Changing a nanobody against a DUF3592 protein, step by step

The starting design is a nanobody that sits against a proline-rich surface, made mostly of loops, on a DUF3592 domain-containing protein from an unclassified Hymenobacter. All structures and effects here come from comparing predicted interfaces, and none is measured.

Target: MSGFWAAVREVWLEAPLKYTITLLGLSGFVGYGFYNYYVRGGKLRQQHHYAIATVYKTHWSLKSGKFADSRYTVLGREYEVSADADKLAGQQLVGRRFIVEFYPPDPTIDYLRLDIPVPDSIRAAPPGGWAQPPFYWPGD

Starting nanobody: QVQLQESGGGLVQAGGSLRLSCAVSGISVSTSDLYWYRQAPGKQRELVAIIYPSGYTGYADSAKGRFTISRDNTKNTVYLQMDNLKPEDTAVYYCNALHRADEYWGQGTQVTVSS

In silico complex, binder last:
Amino acid sequence: MSGFWAAVREVWLEAPLKYTITLLGLSGFVGYGFYNYYVRGGKLRQQHHYAIATVYKTHWSLKSGKFADSRYTVLGREYEVSADADKLAGQQLVGRRFIVEFYPPDPTIDYLRLDIPVPDSIRAAPPGGWAQPPFYWPGD
Amino acid sequence: QVQLQESGGGLVQAGGSLRLSCAVSGISVSTSDLYWYRQAPGKQRELVAIIYPSGYTGYADSAKGRFTISRDNTKNTVYLQMDNLKPEDTAVYYCNALHRADEYWGQGTQVTVSS
């Protein structure tokens, strides 16, 4: 009988710690998701410039399908940005150029527009990007 | 007809200061990206500074801490304050305005820093 009660007490003493660790982990995950959605997205919506991102590779995610990985330069520094490329899964993407929206105070806050390819007539972006769209695209 | 005209260049001794001005007409400085570039003899034109429509500024490494870009929207004018000048800052300085894909250049102003 004593072993049973000792086992019950150990389970009850350990359960609050396991729940506490789980809640801290979940709170951190939710806080990270909130930061990414509202804070980073909010800055990009408040202010952004346009640059040219060039796809340098594609890869497959276990859960998400095809991704395009691209690079662009702002004021002499290189940045990387990726986007879901499932709608373009049948196309050769490496070497293709697309519009990227970036936040000038911190270009690591960016968004790759795989729906907006850059025409061959536009060869390069200015060092600081464009403040306004460099060409017309419909359906924004 | 967009026009950019630089002024304020000249000869200055090392450690001195100059303020360049760029008077802009035909477009608003408040809605354009405004740049300062420079080109020393025998070298490629290089970025010095940018001011974005939001007022955020960027600088090349050679200019950080010594040069300040600013603008006056009511005068439609962009400035470059250059402090602690060095002989290697000797160049023709150009004002550049960018609106969408349209790019406009001034004629440049000579800055010469003697040792």
């Amino acid at each position: 009988m004593s072993g049973f009660w000792a086992a019950v007490r150990e389970v009850w003493l350990e359960a609050p710690l396991k729940y506490t660790i789980t809640l801290l982990g979940l709170s951190g995950f939710v806080g990270y998701g909130f930061y990414n959605y509202y804070v980073r997205g909010g800055k990009l919506r408040q202010q952004h410039h346009y640059a040219i991102a060039t796809v340098y590779k594609t890869h497959w995610s276990l859960k998400s399908g095809k991704f395009a990985d691209s690079r662009y330069t702002v004021l002499g520094r290189e940045y990387e940005v990726s986007a879901d490329a499932d709608k373009l899964a049948g196309q050769q993407l490496v070497g293709r150029r697309f519009i990227v929206e970036f936040y000038p105070p911190d270009p690591t806050i960016d968004y790759l527009r795989l729906d907006i390819p850059v025409p061959d007539s536009i060869r390069a972006a200015p060092p600081g990007g464009w403040a306004q769209p460099p060409f017309y695209w419909p359906g924004d | 007809q967009v026009q950019l005209q630089e002024s304020g260049g000249g000869l200055v001794q090392a450690g001195g200061s100059l303020r360049l001005s760029c008077a802009v007409s035909g477009i608003s400085v408040s809605t354009s990206d405004l740049y300062w570039y420079r080109q020393a003899p025998g070298k490629q034109r290089e970025l010095v500074a940018i001011i974005y429509p939001s007022g955020y500024t960027g600088y090349a490494d050679s200019a950080k801490g010594r040069f300040t870009i600013s603008r006056d929207n009511t005068k439609n004018t962009v400035y470059l304050q250059m402090d602690n000048l060095k002989p290697e800052d000797t160049a023709v300085y150009y004002c550049n305005a960018l609106h969408r894909a349209d790019e406009y250049w001034g004629q440049g102003t000579q800055v010469t820093v003697s040792s």

Numbering is sequential along each chain, not by an antibody scheme, and residues are the nanobody's unless marked as the target's.

All three binding loops take part. In CDR1, Asp33 hydrogen-bonds to target His49 and the backbone of target Ala131, while Tyr35 rests on target Pro127 and bonds to the backbone of target Gly128. In CDR2, Ile50 meets target Leu75, Tyr52 lies among target His49, Pro104 and Gly128, Pro53 touches target Ala131, Ser54 bonds to target Gln47, and Tyr56 covers target Pro104 and Pro105. In CDR3, Leu98, Arg100 and Ala101 meet target Pro126, Gln132 and Pro134, respectively.

The first mutant, Asp33Leu, is predicted to be a far worse binder. Leucine is close to aspartate in size, but its side chain cannot hydrogen-bond to target His49 or Ala131. That loss may be the cause, though the mutant cannot be placed reliably on the target.

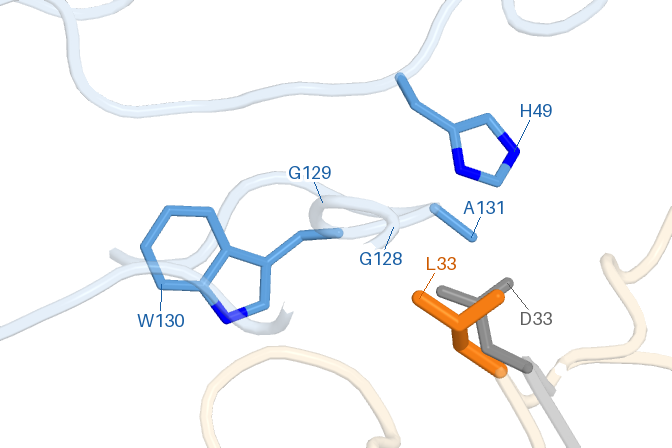
Asp33Leu near target His49 and Ala131, with the old side chain gray, the new one orange and target residues blue. Dashes in these pictures mark polar contacts in a single prediction; the text counts only contacts that most of the models share.

The expected effect of Asp33Arg + Tyr35Phe on affinity is strongly detrimental. Arginine puts a long, positive side chain where a short acid bonded to target His49, and phenylalanine lacks the hydroxyl that likely bonds to target Gly128. No dependable complex emerges, and either change could be responsible.

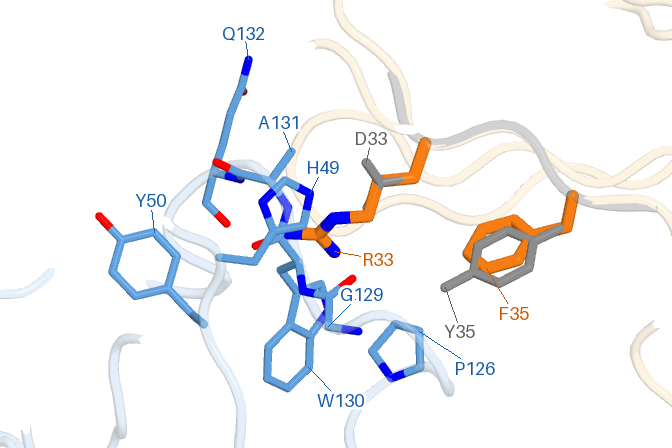
Asp33Arg + Tyr35Phe laid onto the earlier design's pose, near target His49, Pro126 and Ala131.

Here Leu98Val + Arg100Tyr is examined, and predicted binding is greatly enhanced. The smaller valine still reaches target Pro126. Tyr100 lies against target Gln132 as arginine did and adds a hydrogen bond to it through its own backbone, while Tyr52 loses a bond to the backbone of target Gly128. CDR3 may be better seated, but neither change can be credited alone. This mutant becomes the current lead.

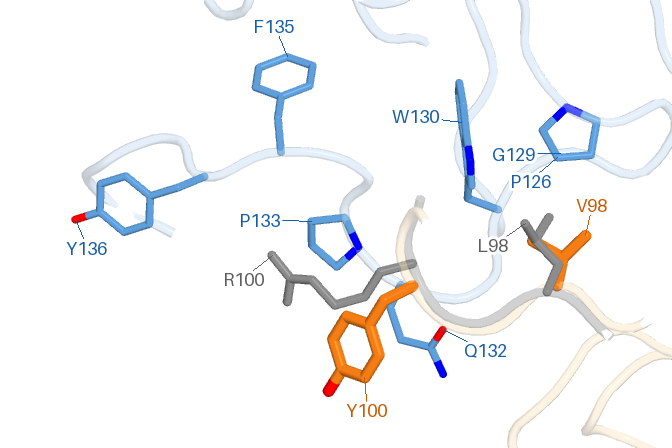
Leu98Val + Arg100Tyr near target Pro126, Trp130 and Gln132.

Tyr52Phe improves modelled binding. The ring keeps its contacts with target His49, Pro104 and Gly128 and now also meets target Leu75. Tyr52 had already lost its hydrogen bond, so removing the hydroxyl plausibly spares the cost of burying an unpartnered polar group. The change joins the current lead.

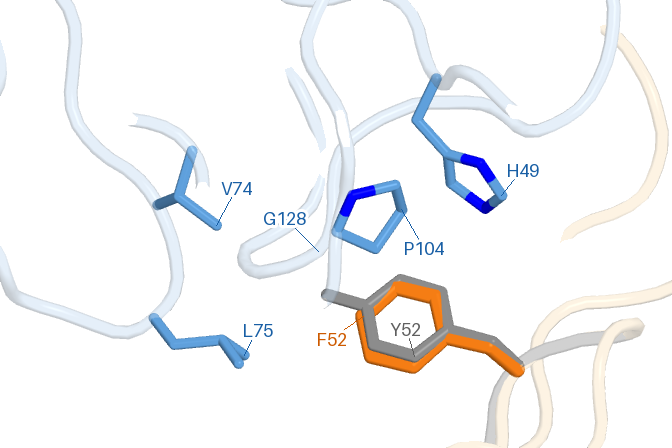
Tyr52Phe among target His49, Leu75, Pro104 and Gly128.

Phe52Ile + Val98Ile is computed to be about neutral. Ile52 holds target His49 and Pro104 but loses target Leu75 and Gly128, and Ile98 meets target Pro126 as valine did. Pro53 regains a contact with target Ala131 that the current lead lacks, which may offset the losses. Neither change is kept.

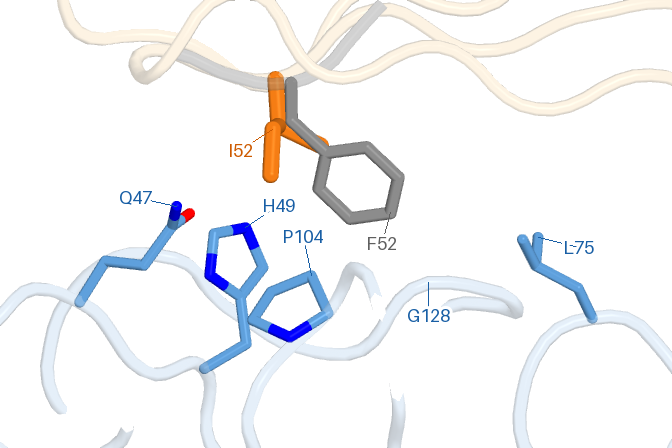
Phe52Ile among target His49, Leu75, Pro104 and Gly128.

For Tyr56Trp + Tyr100Ser, the predicted effect on affinity is severely detrimental. Tryptophan enlarges the ring that covered target Pro104 and Pro105, while serine removes the ring beside target Gln132. The resulting arrangement is too uncertain to show whether crowding or lost contact matters more.

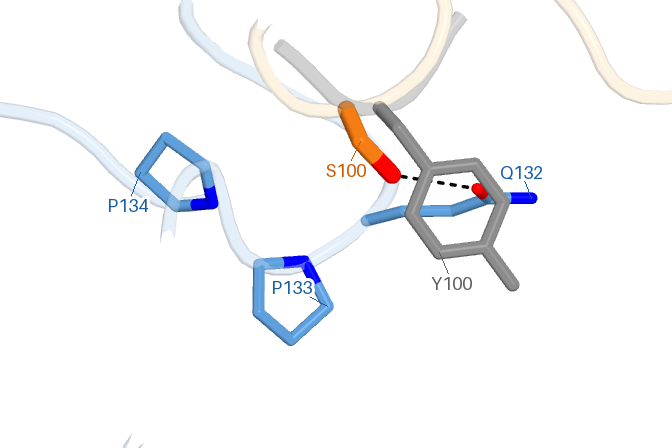
Tyr100Ser beside target Gln132, Pro133 and Pro134.

Next comes Asp33Pro + Ser54Ile, which leaves computed binding essentially unaffected. Hydrogen bonds to target His49 and Gln47 disappear, but Pro33 still touches the histidine, and Ile54 lies against target Gln47 and Pro105. Close packing seems able to replace these polar contacts, so Asp33 is not indispensable in every setting. The current lead stays.

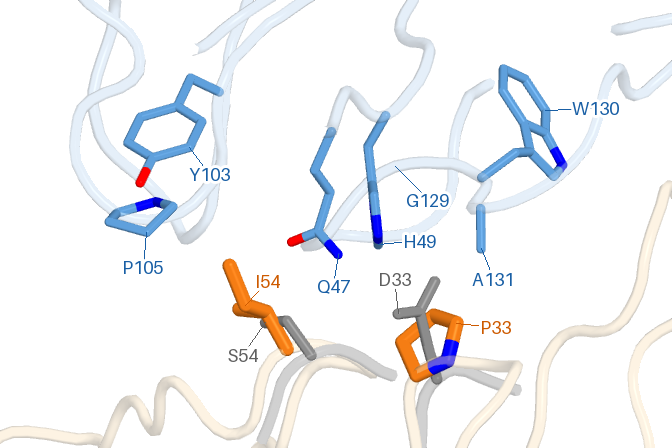
Asp33Pro + Ser54Ile near target Gln47, His49 and Pro105.

Tyr100Ala sharply weakens predicted binding, leaving no trustworthy placement. Alanine has the backbone groups needed to bond to target Gln132, but little side chain to lay against it. This single change suggests that a large side chain is what holds this stretch of CDR3 in position.

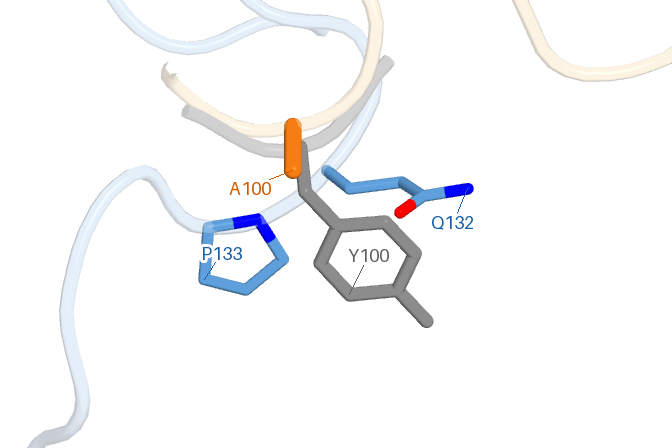
Tyr100Ala beside target Gln132 and Pro133.

Ser54Glu + Val98Tyr is modelled as a much worse binder. Ser54 bonded to target Gln47, whereas the longer glutamate bonds to and leans on target His49. Asp33 loses its bond to that histidine and turns to the backbone of target Ala131, and Phe52 loses target Leu75. Tyr98 still meets target Pro126, now joined by Tyr35, and Pro53 gains target Ala131. The two acids may compete for the histidine, although the bulk of Tyr98 could also shift the interface.

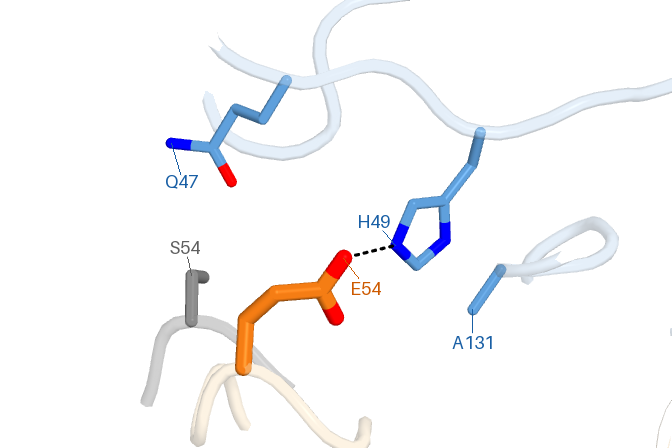
Ser54Glu near target Gln47, His49 and Ala131.

The computed effect of Pro53Asp on affinity is beneficial. Proline touches target His49 in the current lead, whereas aspartate rests against target Ala131. No new hydrogen bond appears, so the contacts do not clearly explain the gain; releasing proline's backbone constraint may let CDR2 settle better. The change is carried forward.

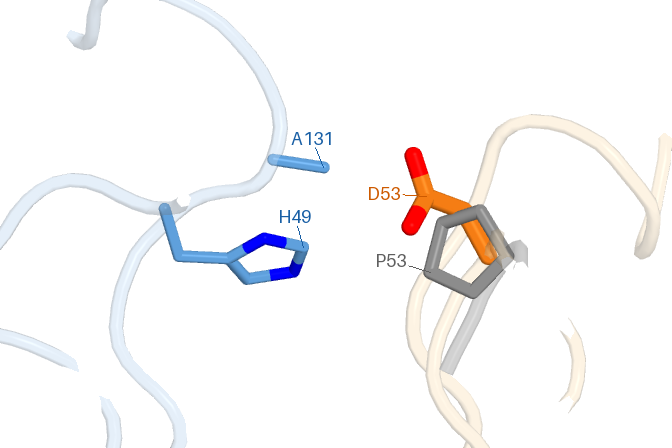
Pro53Asp near target His49 and Ala131.

With Tyr35Met + Tyr56Arg, predicted binding is greatly diminished, and the nanobody has no well-defined position. Both tyrosines lay on prolines, Tyr35 on target Pro127 and Tyr56 on target Pro104 and Pro105. Aromatic faces pair well with proline rings, and flexible chains may be poor substitutes. Methionine also lacks a hydroxyl to offer target Gly128.

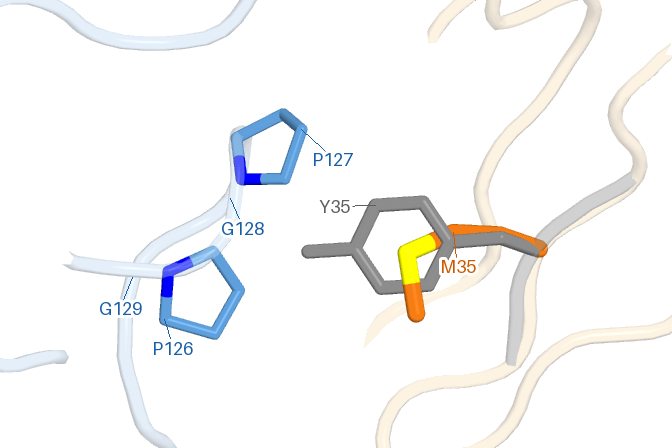
Tyr35Met laid onto the earlier design's pose, near target Pro126, Pro127 and Gly128.

Ile50Trp has no appreciable effect on modelled binding. Tryptophan meets target Leu75, as isoleucine did, and finds no further partner. There appears to be room for a larger hydrophobic group but no reward for it, and Ile50 stays.

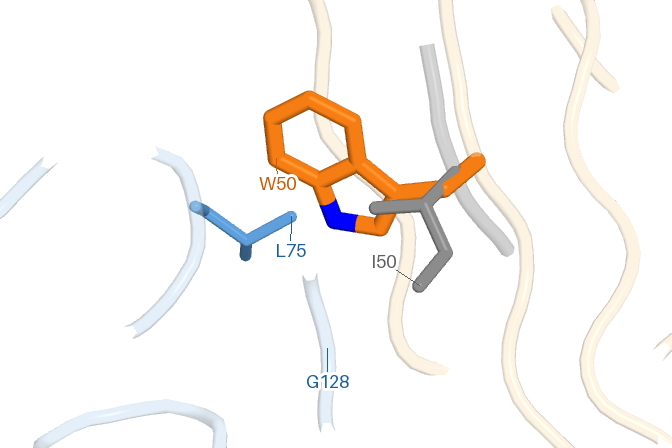
Ile50Trp beside target Leu75 and Gly128.

Ala101Arg is predicted to be a roughly neutral change. Arginine keeps the contact with target Pro134, reaches target Ile122 and bonds to the backbone of target Ser121. The extra contacts bring no clear gain, perhaps because ordering a long, charged side chain has its own cost. Ala101 is retained.

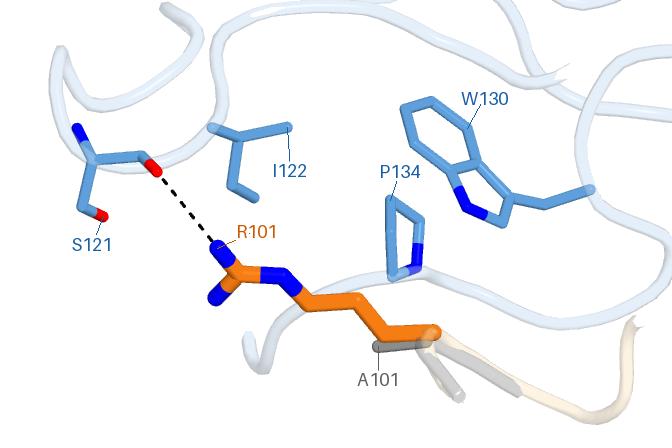
Ala101Arg near target Ser121, Ile122 and Pro134.

The expected effect of Tyr35Trp + Tyr56Glu on affinity is very harmful. Tryptophan may fit poorly where tyrosine met target Pro127 and Gly128, and glutamate brings a charge to the nonpolar rings of target Pro104 and Pro105. Without a reliable complex, both explanations remain open.

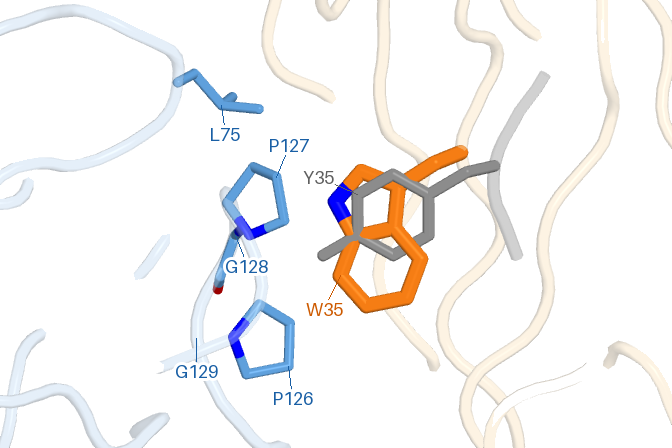
Tyr35Trp near target Leu75, Pro127 and Gly128.

Here Tyr56Phe is examined, and computed binding is about the same. Phenylalanine still covers target Pro104 and Pro105, suggesting that the ring does the work and the hydroxyl adds little. Asp53 loses its contact with target Ala131 at no evident cost. The current lead keeps tyrosine.

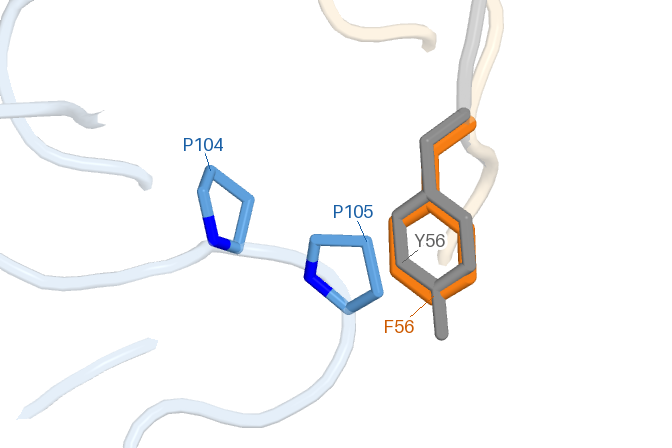
Tyr56Phe against target Pro104 and Pro105.

Phe52Glu greatly weakens predicted binding, and no credible bound arrangement remains. The phenyl ring sat among target His49, Leu75, Pro104 and Gly128. A carboxylate would have to shed water to enter this largely nonpolar site, which probably explains why it fares so differently from tyrosine, phenylalanine and isoleucine.

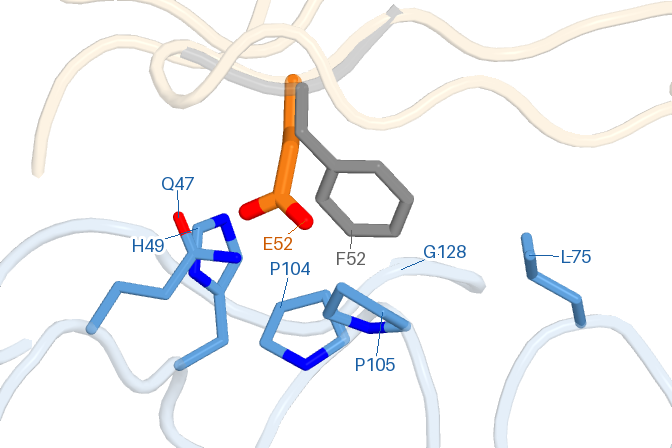
Phe52Glu laid onto the earlier design's pose, among target His49, Leu75, Pro104 and Gly128.

Asp33Val + His99Thr is expected to be a far worse binder. Valine cannot reproduce the hydrogen bond from Asp33 to target His49, while His99 only grazed target Gln132. The result for Asp33Leu points suspicion at position 33, but the two changes are not separated and the mutant's placement is uncertain.

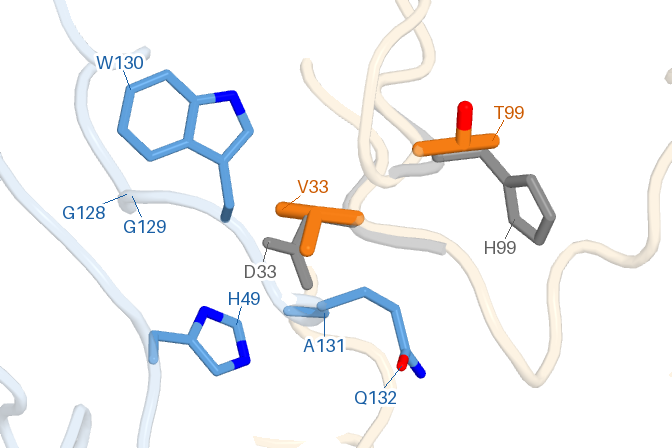
Asp33Val + His99Thr near target His49, Ala131 and Gln132.

For Tyr35Trp + Tyr100Val, the modelled effect on affinity is strongly detrimental, with no convincing fit to the target. Tryptophan replaces the side chain that met target Pro127 and Gly128, and valine offers target Gln132 much less surface than tyrosine. Given Tyr100Ala, the second change might suffice, so the cost of tryptophan itself remains unknown.

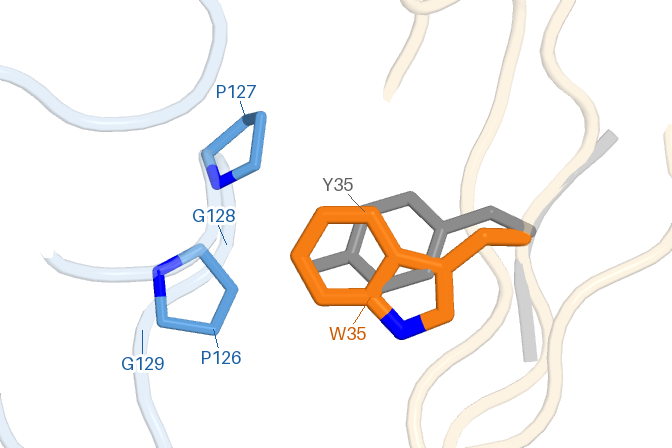
Tyr35Trp beside target Pro126, Pro127, Gly128 and Gly129.

The best design overall carries Tyr52Phe + Pro53Asp + Leu98Val + Arg100Tyr and is predicted to bind far better than the start. Its interface is confidently modelled and also includes a hydrogen bond from the backbone of Thr31 to target Gln132.

Final nanobody: QVQLQESGGGLVQAGGSLRLSCAVSGISVSTSDLYWYRQAPGKQRELVAIIFDSGYTGYADSAKGRFTISRDNTKNTVYLQMDNLKPEDTAVYYCNAVHYADEYWGQGTQVTVSS

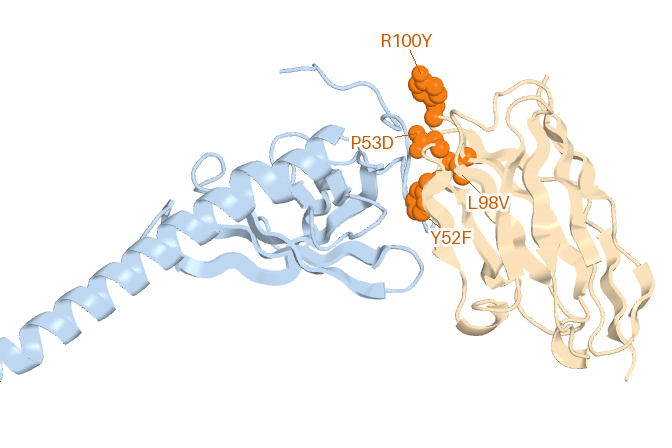
The whole final complex, with the target pale blue, the nanobody pale orange and side chains that differ from the start as orange spheres.

Against this target, the predictions favor an interface carried by aromatic rings: phenylalanine at 52 among target His49, Leu75 and Pro104, tyrosine at 100 against target Gln132, and tyrosine or phenylalanine at 56 over target Pro104 and Pro105. They also favor keeping Tyr35 on target Pro127 and Gly128, though it was only ever changed alongside another residue. Around these rings, they support aspartate at 33 and serine at 54 for hydrogen bonds to target His49 and Gln47, with proline and isoleucine together a comparable alternative. Aspartate is preferred to proline at 53, and valine or isoleucine suits 98.

Extra bulk at 50 or 101 brings no predicted gain. The clearest things to avoid are a negative charge at 52, a very small side chain at 100 and leucine at 33. Paired changes also caution, less directly, against charged residues at 56 and against glutamate at 54 with tyrosine at 98.